Q: How does a small helical protein grip a surface where greasy side chains lie among charged and polar ones? That is the problem posed by this mostly helical site on a periplasmic heavy metal sensor from Ignavibacteriota.

The target is: MKKIFLTFLIICLSVTVNEAQKRPRQGNNAKPMQRIEQLEKLKLIEILNLNEETAVRFFSRRHDHQMKMRDLLDRRDQAINDLENDVKNDSQRNDAFFKDQINKMMTLENNISAQRENYIKSLSDLLSPLQISKLLVFESNFRRQVRETLMDRGRGQMNNQ

The starting 73-residue minibinder is: DAISELEYIKEYAEALKEYVEENKDDVSVKAVKILLNILKTRAKEIVSNDPSPEAEEILEEILDIIEEIEDLL

Predicted structure:
Amino acid sequence: MKKIFLTFLIICLSVTVNEAQKRPRQGNNAKPMQRIEQLEKLKLIEILNLNEETAVRFFSRRHDHQMKMRDLLDRRDQAINDLENDVKNDSQRNDAFFKDQINKMMTLENNISAQRENYIKSLSDLLSPLQISKLLVFESNFRRQVRETLMDRGRGQMNNQ
Amino acid sequence: DAISELEYIKEYAEALKEYVEENKDDVSVKAVKILLNILKTRAKEIVSNDPSPEAEEILEEILDIIEEIEDLL
């Protein structure tokens, strides 16, 4: 009875909204990344033996971690680029400036390490230690396998001259 | 927004269909079904939270693609 009522309620709540239709992203340039991402998700579901509820929660936490990590890594990349410029122009800087930059870099590295630790700790209520261990091994092996596939394709194409 | 996310889910489902077609002998049927249910549930949730004729049309397209994948399994 409640399931039938909820189904009717959902149908009756359909609402017309006059918003401009949004375009999909950039045509087919995203397809190779989507295929890699799909392979990754399918393999994780399989090797961790996830049910649907666990998989939804796991992928949500994984996505949140990836977003936070991307931000931290972008900050580190910017900081090292800025430091590279300062090193090239060292006559404009003193030891106190570089000591401060070293401290900022070490703080970024600590934040990156802490984010990785926080992610793994956040999984302990969802995954067993064995499942978390399989995740860590998988991520290392998967990244290596993707890189090797791309390098083999690049080498198989060519050679003239 | 809702339309952009639904279009992403549709593209994701289309790519998953191609992957299943190419790897029929190697795919885990259980893993594919779990992923399909995740996509279906998320798409229905998006439309429920922000309904429109466009959103409902994209949802129907997503559900058709999911059914096609299920038929390959």
């Amino acid at each position: 009875m409640k399931k039938i009522f909820l189904t009717f309620l959902i149908i009756c709540l359909s609402v017309t909204v006059n918003e401009a239709q949004k375009r999909p992203r950039q045509g087919n340039n995203a397809k190779p990344m989507q295929r890699i991402e799909q392979l990754e998700k399918l393999k994780l579901i399989e090797i961790l033996n996830l049910n649907e509820e666990t998989a939804v929660r796991f992928f949500s936490r994984r996505h949140d971690h990836q977003m936070k990590m991307r931000d931290l890594l972008d900050r580190r990349d910017q900081a090292i680029n800025d430091l590279e410029n300062d090193v090239k122009n060292d006559s404009q800087r003193n030891d106190a400036f570089f000591k401060d930059q070293i401290n900022k870099m070490m703080t970024l590295e600590n934040n990156i390490s802490a984010q990785r630790e926080n992610y793994i700790k956040s999984l302990s209520d969802l995954l067993s230690p064995l499942q978390i261990s399989k995740l860590l091994v998988f991520e290392s092996n998967f990244r290596r396998q993707v890189r090797e596939t791309l390098m083999d394709r690049g080498r198989g194409q060519m050679n003239n001259q | 927004d809702a339309i952009s996310e639904l279009e992403y889910i549709k593209e994701y489902a289309e790519a998953l269909k191609e992957y299943v077609e190419e790897n029929k002998d190697d795919v885990s049927v259980k893993a594919v079904k779990i992923l399909l249910n995740i996509l279906k549930t998320r798409a229905k949730e998006i439309v429920s939270n922000d309904p429109s004729p466009e959103a409902e049309e994209i949802l129907e397209e997503i559900l058709d693609i999911i059914e096609e994948i299920e038929d390959l399994l």

A: Binder helix 1 begins alongside target R35, Q38, L39 and L42, while helix 2 meets target L42, I45, E52 and V56. All structures and binding effects here are computed rather than measured. Each variant is made from, and compared with, the baseline, meaning the best design so far.

Q: What's the binding verdict on E11F/L35K/P51A?

A: Very unfavorable: much weaker predicted binding. Binder L35, on helix 2, rests against target L42, whereas E11 only grazes the target and loop residue P51 has no lasting contact. The variant cannot be placed reliably. A charge beside that greasy patch is a plausible cause, though the swaps aren't separated.

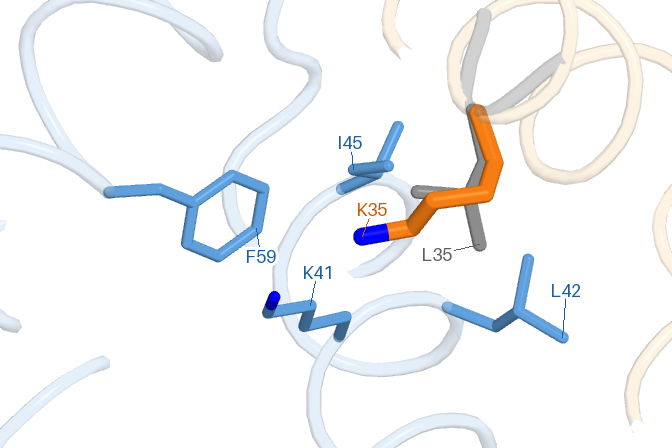
L35K is laid onto the earlier pose, with the old side chain gray, the new one orange, and target K41, L42, I45 and F59 blue. These views use one predicted model apiece and draw its polar contacts as dashes; a bond that most other predictions lack is treated as absent in the text.

Q: What happens to binding when the binder carries Y12Q?

A: It is predicted to improve greatly, making this the baseline. On helix 1, tyrosine lies against target Q38 and has a backbone hydrogen bond with it. Glutamine keeps only the packing, but the binder shifts, bringing its Y8, A15 and L16 against target Q34, R35 and L42, respectively. Shedding the ring may let the helix settle better.

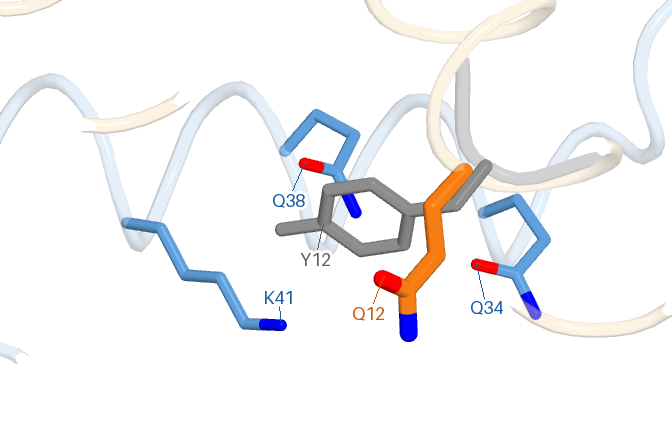
Y12Q is shown near target Q34, Q38 and K41, with the old binder laid onto the new pose.

Q: Up, down, or flat: how does D26S affect binding?

A: Flat, by prediction, so the baseline stays. The binder's loop aspartate just brushes target I4, and serine has no steady partner. The pose moves, but there seems little to lose here.

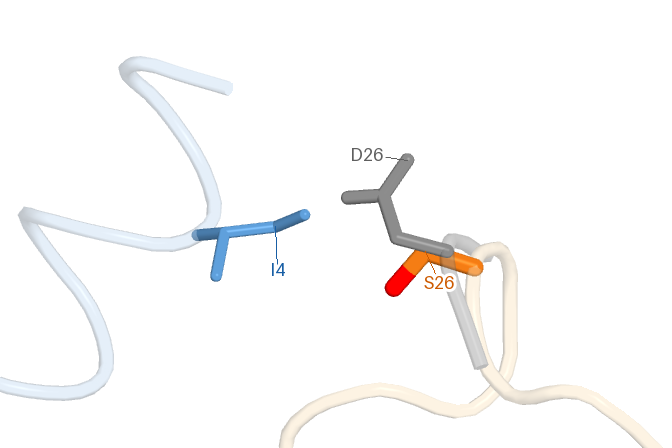
D26S is shown with target I4.

Q: Is Y8A/I34T expected to enhance or reduce affinity?

A: Expected to reduce it. Binder Y8 leans on target Q34 and hydrogen-bonds to target E37, while alanine hardly reaches the surface. On helix 2, threonine still meets target I45 and E52, but offers less hydrocarbon than isoleucine. The pose shifts, and either swap could be responsible.

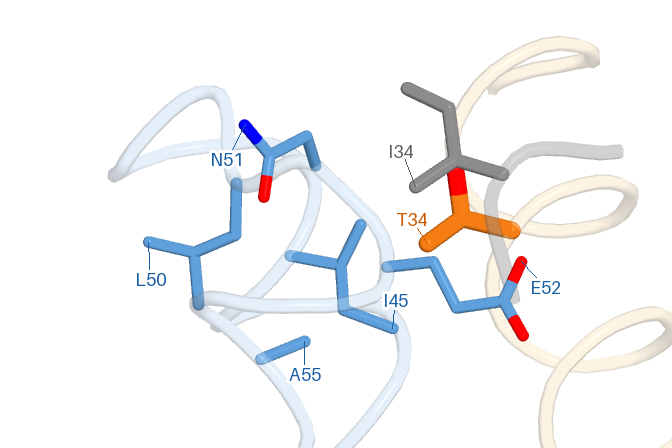
I34T is shown among target I45, L50, N51, E52 and A55.

Q: What's the verdict on E18R?

A: Unfavorable: weaker modelled binding. Binder E18, on helix 1, forms a salt bridge with target R35. Arginine lies against that same residue, putting positive charges together, so repulsion is a likely cost.

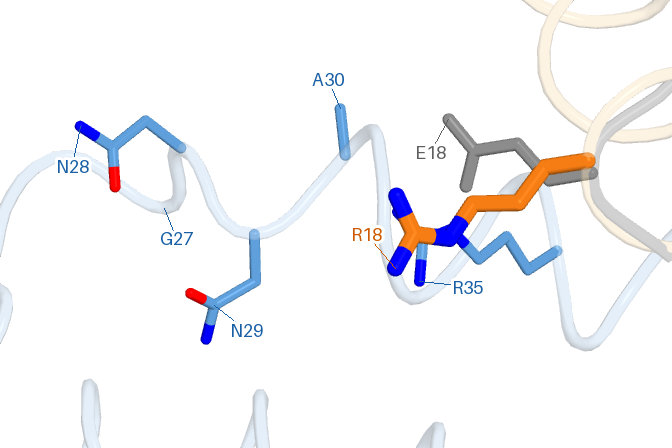
E18R is shown near target G27, N28, N29, A30 and R35.

Q: What happens to binding with E18K/A31G?

A: It is predicted to deteriorate. Lysine replaces the salt bridge with another positive side chain against target R35. On helix 2, binder A31 touches target I45, and glycine, lacking the methyl group, only skims target L42 and I45. Both changes may contribute.

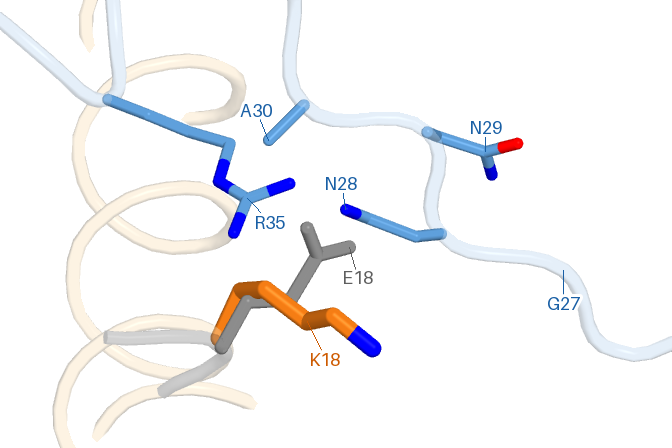
E18K is shown near target G27, N28, N29, A30 and R35.

Q: Up, down, or flat for E18A?

A: Flat in the predictions, and the baseline keeps E18. Alanine gives up the bridge to target R35 and finds no replacement. The bridge therefore looks dispensable, suggesting that arginine's penalty comes from what it introduces.

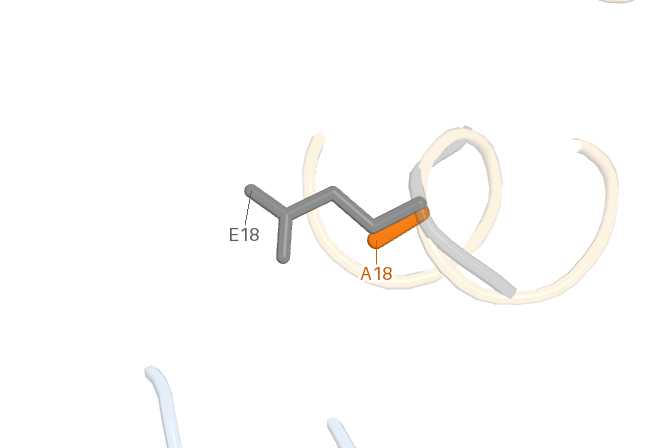
E18A is shown with the old binder laid onto the new pose and no target residue near enough to draw.

Q: Should I34E enhance or reduce affinity?

A: It is expected to reduce it sharply. Binder I34 nestles against target I45 and E52, and with glutamate no dependable pose emerges. A carboxylate probably suits neither neighbor, since one is nonpolar and the other already negative.

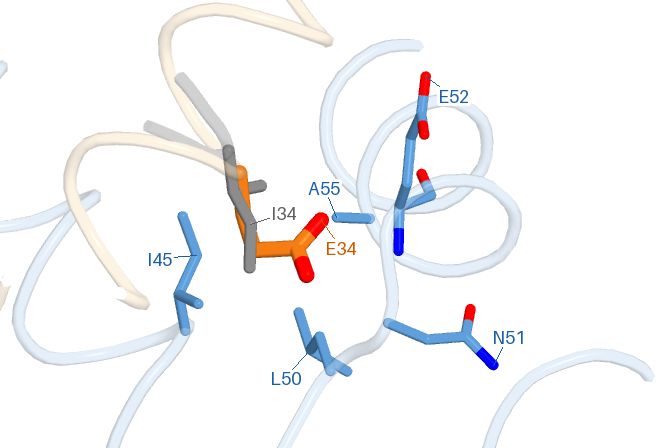
I34E is shown among target I45, L50, N51, E52 and A55.

Q: What's the binding verdict on D26Y/A31F?

A: Strongly unfavorable: far weaker computed binding. The baseline's D26 grazes target I4 and its A31 sits against target I45, but the variant's placement is uncertain. Phenylalanine may be too large for the space alanine fills, although the loop tyrosine could share the blame.

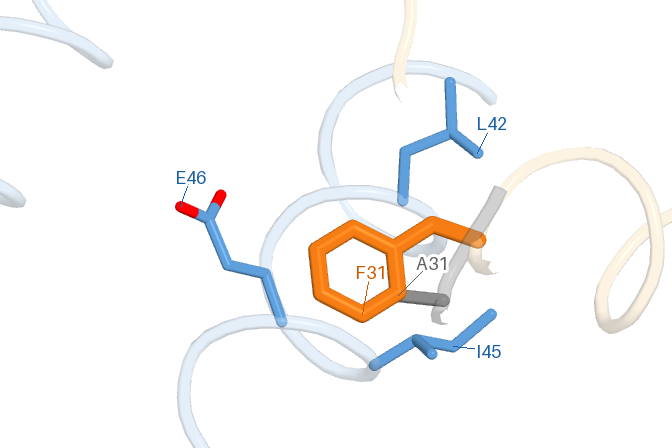
A31F is shown beside target L42, I45 and E46.

Q: What happens when the binder carries D26T?

A: Predicted binding stays level, so the swap isn't kept. The faint touch on target I4 disappears, and the pose adjusts, with binder A31 meeting target L42. As with serine, this loop position seems to tolerate a small polar replacement.

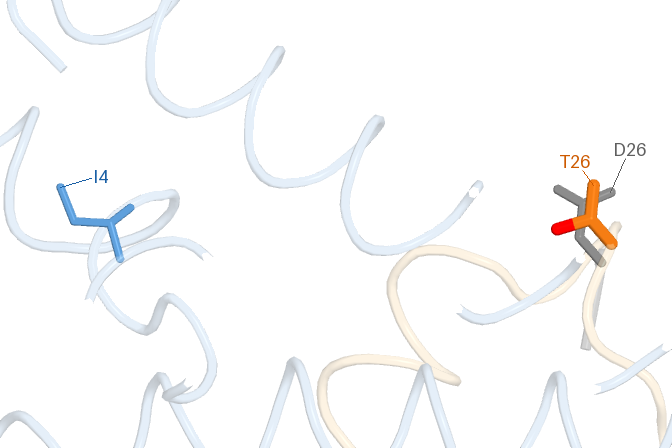
D26T is shown with target I4.

Q: Does L35I/I38V send binding up, down, or leave it flat?

A: Down, as modelled. Binder position 35 keeps target K41 and L42 and adds I45 and F59. Position 38, also on helix 2, keeps target V56 and adds A55 and F59. Binder Y8 reaches target H63, and binder Q12 hydrogen-bonds to target Q38 and K41. These gains don't explain the decline.

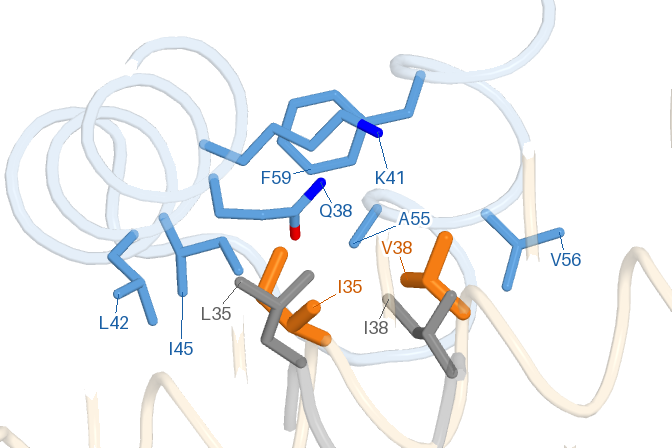
L35I/I38V is shown with target Q38, K41, L42, I45, A55, V56 and F59.

Q: Is E11L/E18M expected to be affinity-enhancing or affinity-reducing?

A: Expected to be reducing. These helix 1 glutamates form salt bridges with target R25 and R35, respectively. Both bridges go, leaving leucine against target Q34 and methionine against target R35. Since E18A is tolerated, the cost may come from losing E11 or from methionine's bulk.

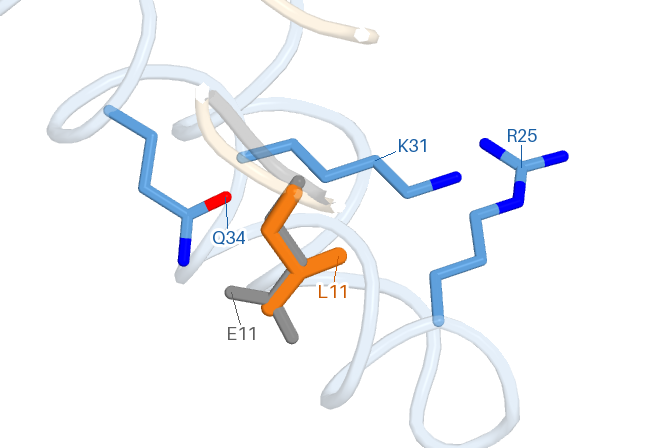
E11L is shown near target R25, K31 and Q34.

Q: What's the verdict on Q12T?

A: Very unfavorable: much weaker predicted binding. Threonine touches target Q38, as glutamine does, but the binder changes position. That shared contact can't account for the gap. Perhaps slender, flexible glutamine fits where neither a short branched residue nor a tyrosine ring sits as well.

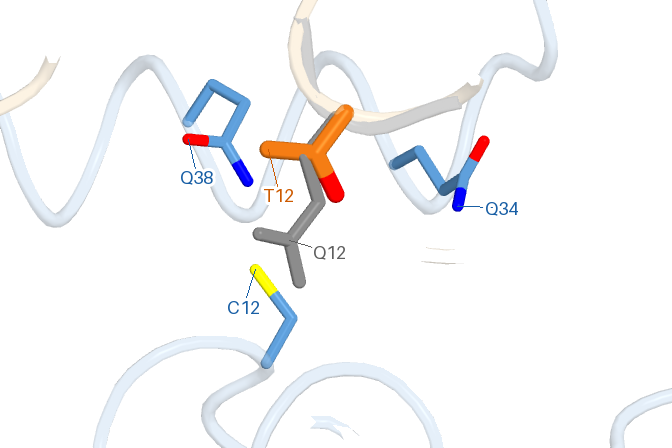
Q12T is shown near target C12, Q34 and Q38, with the old binder laid onto the new pose.

Q: What does E7D do to binding?

A: It is expected to stay level, and the baseline stands. Neither acid at this helix 1 position holds a target contact, which may be why shortening it matters little. Binder A31 picks up target L42 without evident benefit.

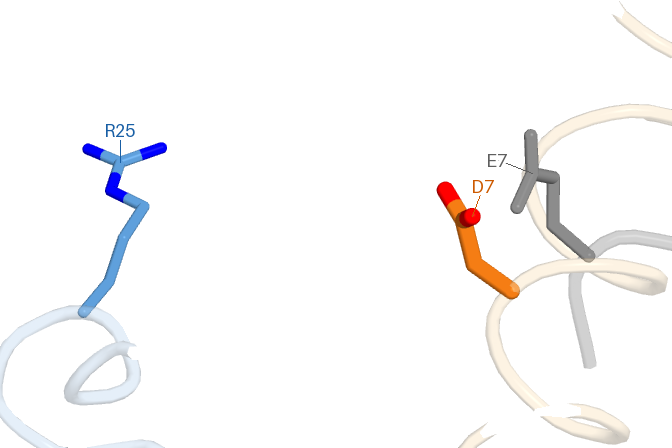
E7D is shown with target R25.

Q: Up, down, or flat for S28N/N37Y?

A: Up, by prediction, and both swaps join the baseline. In the loop, serine's packing against target E46 becomes a hydrogen bond from asparagine. On helix 2, binder N37 scarcely reaches target E52, whereas tyrosine lies across E52 and V56. Binder Q12 also gains a hydrogen bond to target K41, and binder I38 meets target F59. The ring's broader coverage plausibly helps, but neither swap is tested alone.

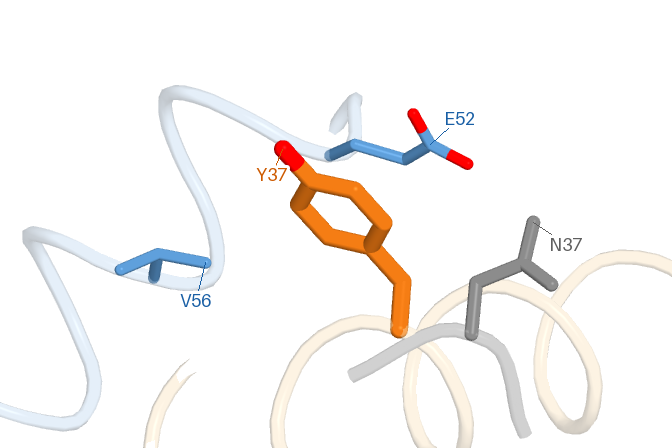
N37Y is shown beside target E52 and V56.

Q: Is E14Q/I38V/L39Y expected to enhance or reduce affinity?

A: Expected to enhance it, so this becomes the baseline. Binder L39, on helix 2, has no steady target partner, while tyrosine hydrogen-bonds to target Q38 and K41. Valine keeps isoleucine's contacts with target A55, V56 and F59, and position 14 on helix 1 stays out of contact.

Elsewhere, binder Y8 moves from target Q34 to H63, and binder E11 and Q12 gain hydrogen bonds to target Q34 and E37, respectively. Binder Q12 loses its packing against target Q38, and binder N28 its bond to target E46. The tyrosine's polar reach is an attractive explanation, though the swaps arrive together.

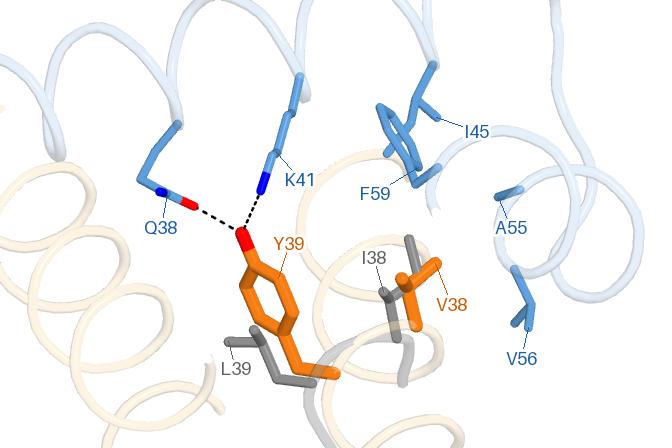
I38V/L39Y is shown with target Q38, K41, I45, A55, V56 and F59.

Q: What's the binding verdict on E22L/L35V/Y37L?

A: Unfavorable: weaker computed binding. On helix 1, E22L removes a salt bridge to target R35. Binder L35 presses against target K41, L42 and I45, which the shorter valine only brushes. Y37L keeps target E52 but loses V56 and a hydrogen bond to E53. Binder N28 regains target E46, apparently too little to offset losses whose separate costs are unknown.

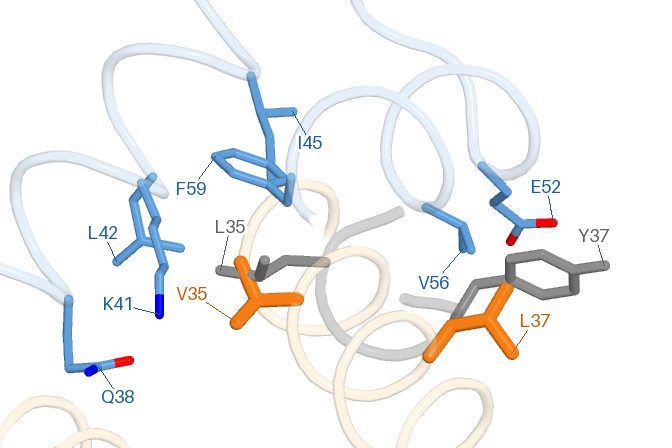
L35V/Y37L is shown with target Q38, K41, L42, I45, E52, V56 and F59.

Q: What happens to binding with Y19I/N23P?

A: It is predicted to stay level, leaving the baseline unchanged. Binder Y19, on helix 1, touches target F8, L39 and L42, while isoleucine meets target R35, Q38 and L39. In the loop, proline drops asparagine's contact with target F8. New packing of binder Q12 and L16 against target Q38 and L42 may compensate.

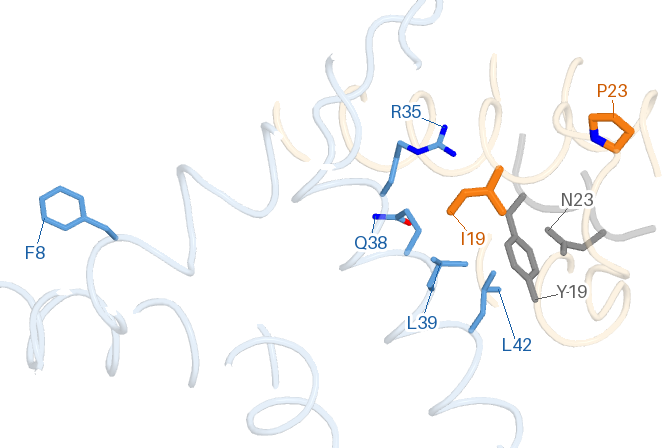
Y19I/N23P is shown with target F8, R35, Q38, L39 and L42.

Q: Which design comes out best overall?

A: The one carrying Y12Q/E14Q/S28N/N37Y/I38V/L39Y. It is predicted to bind far better than the start, and its interface is modelled with confidence.

Its sequence is: DAISELEYIKEQAQALKEYVEENKDDVNVKAVKILLYVYKTRAKEIVSNDPSPEAEEILEEILDIIEEIEDLL

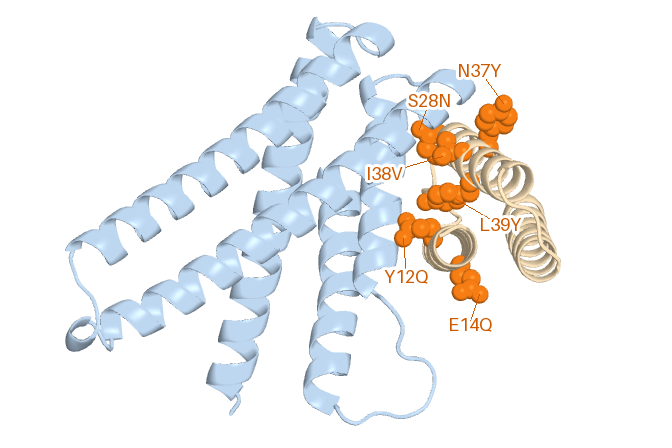
The whole final complex is shown with the target pale blue, the binder pale orange, and side chains that differ from the start as orange spheres.

Q: So what does this target want from a binder?

A: The predictions favor a closely fitted nonpolar face on helix 2. Binder A31, V32, I34 and L35 cover target L42 and I45, and binder V38 meets target A55, V56 and F59. Variants that change alanine at 31, isoleucine at 34 or leucine at 35 all fare worse, though only I34E is tested alone.

Beside that face, they favor polar side chains with reach. Glutamine at binder position 12 is the clearest single gain, and ends up hydrogen-bonded to target E37, Q38 and K41. Tyrosines at binder positions 37 and 39 each belong to an improved combination, the first engaging target E52, E53 and V56, the second target Q38 and K41. Binder E11 and E22 seem worth keeping, on less direct evidence, while positions 7 and 26 tolerate modest swaps.

They disfavor a negative charge at binder position 34, threonine at 12, and a positive charge at 18, facing target R35. Combined swaps also caution against a large ring at 31 or lysine at 35. Extra contacts alone don't guarantee stronger predicted binding.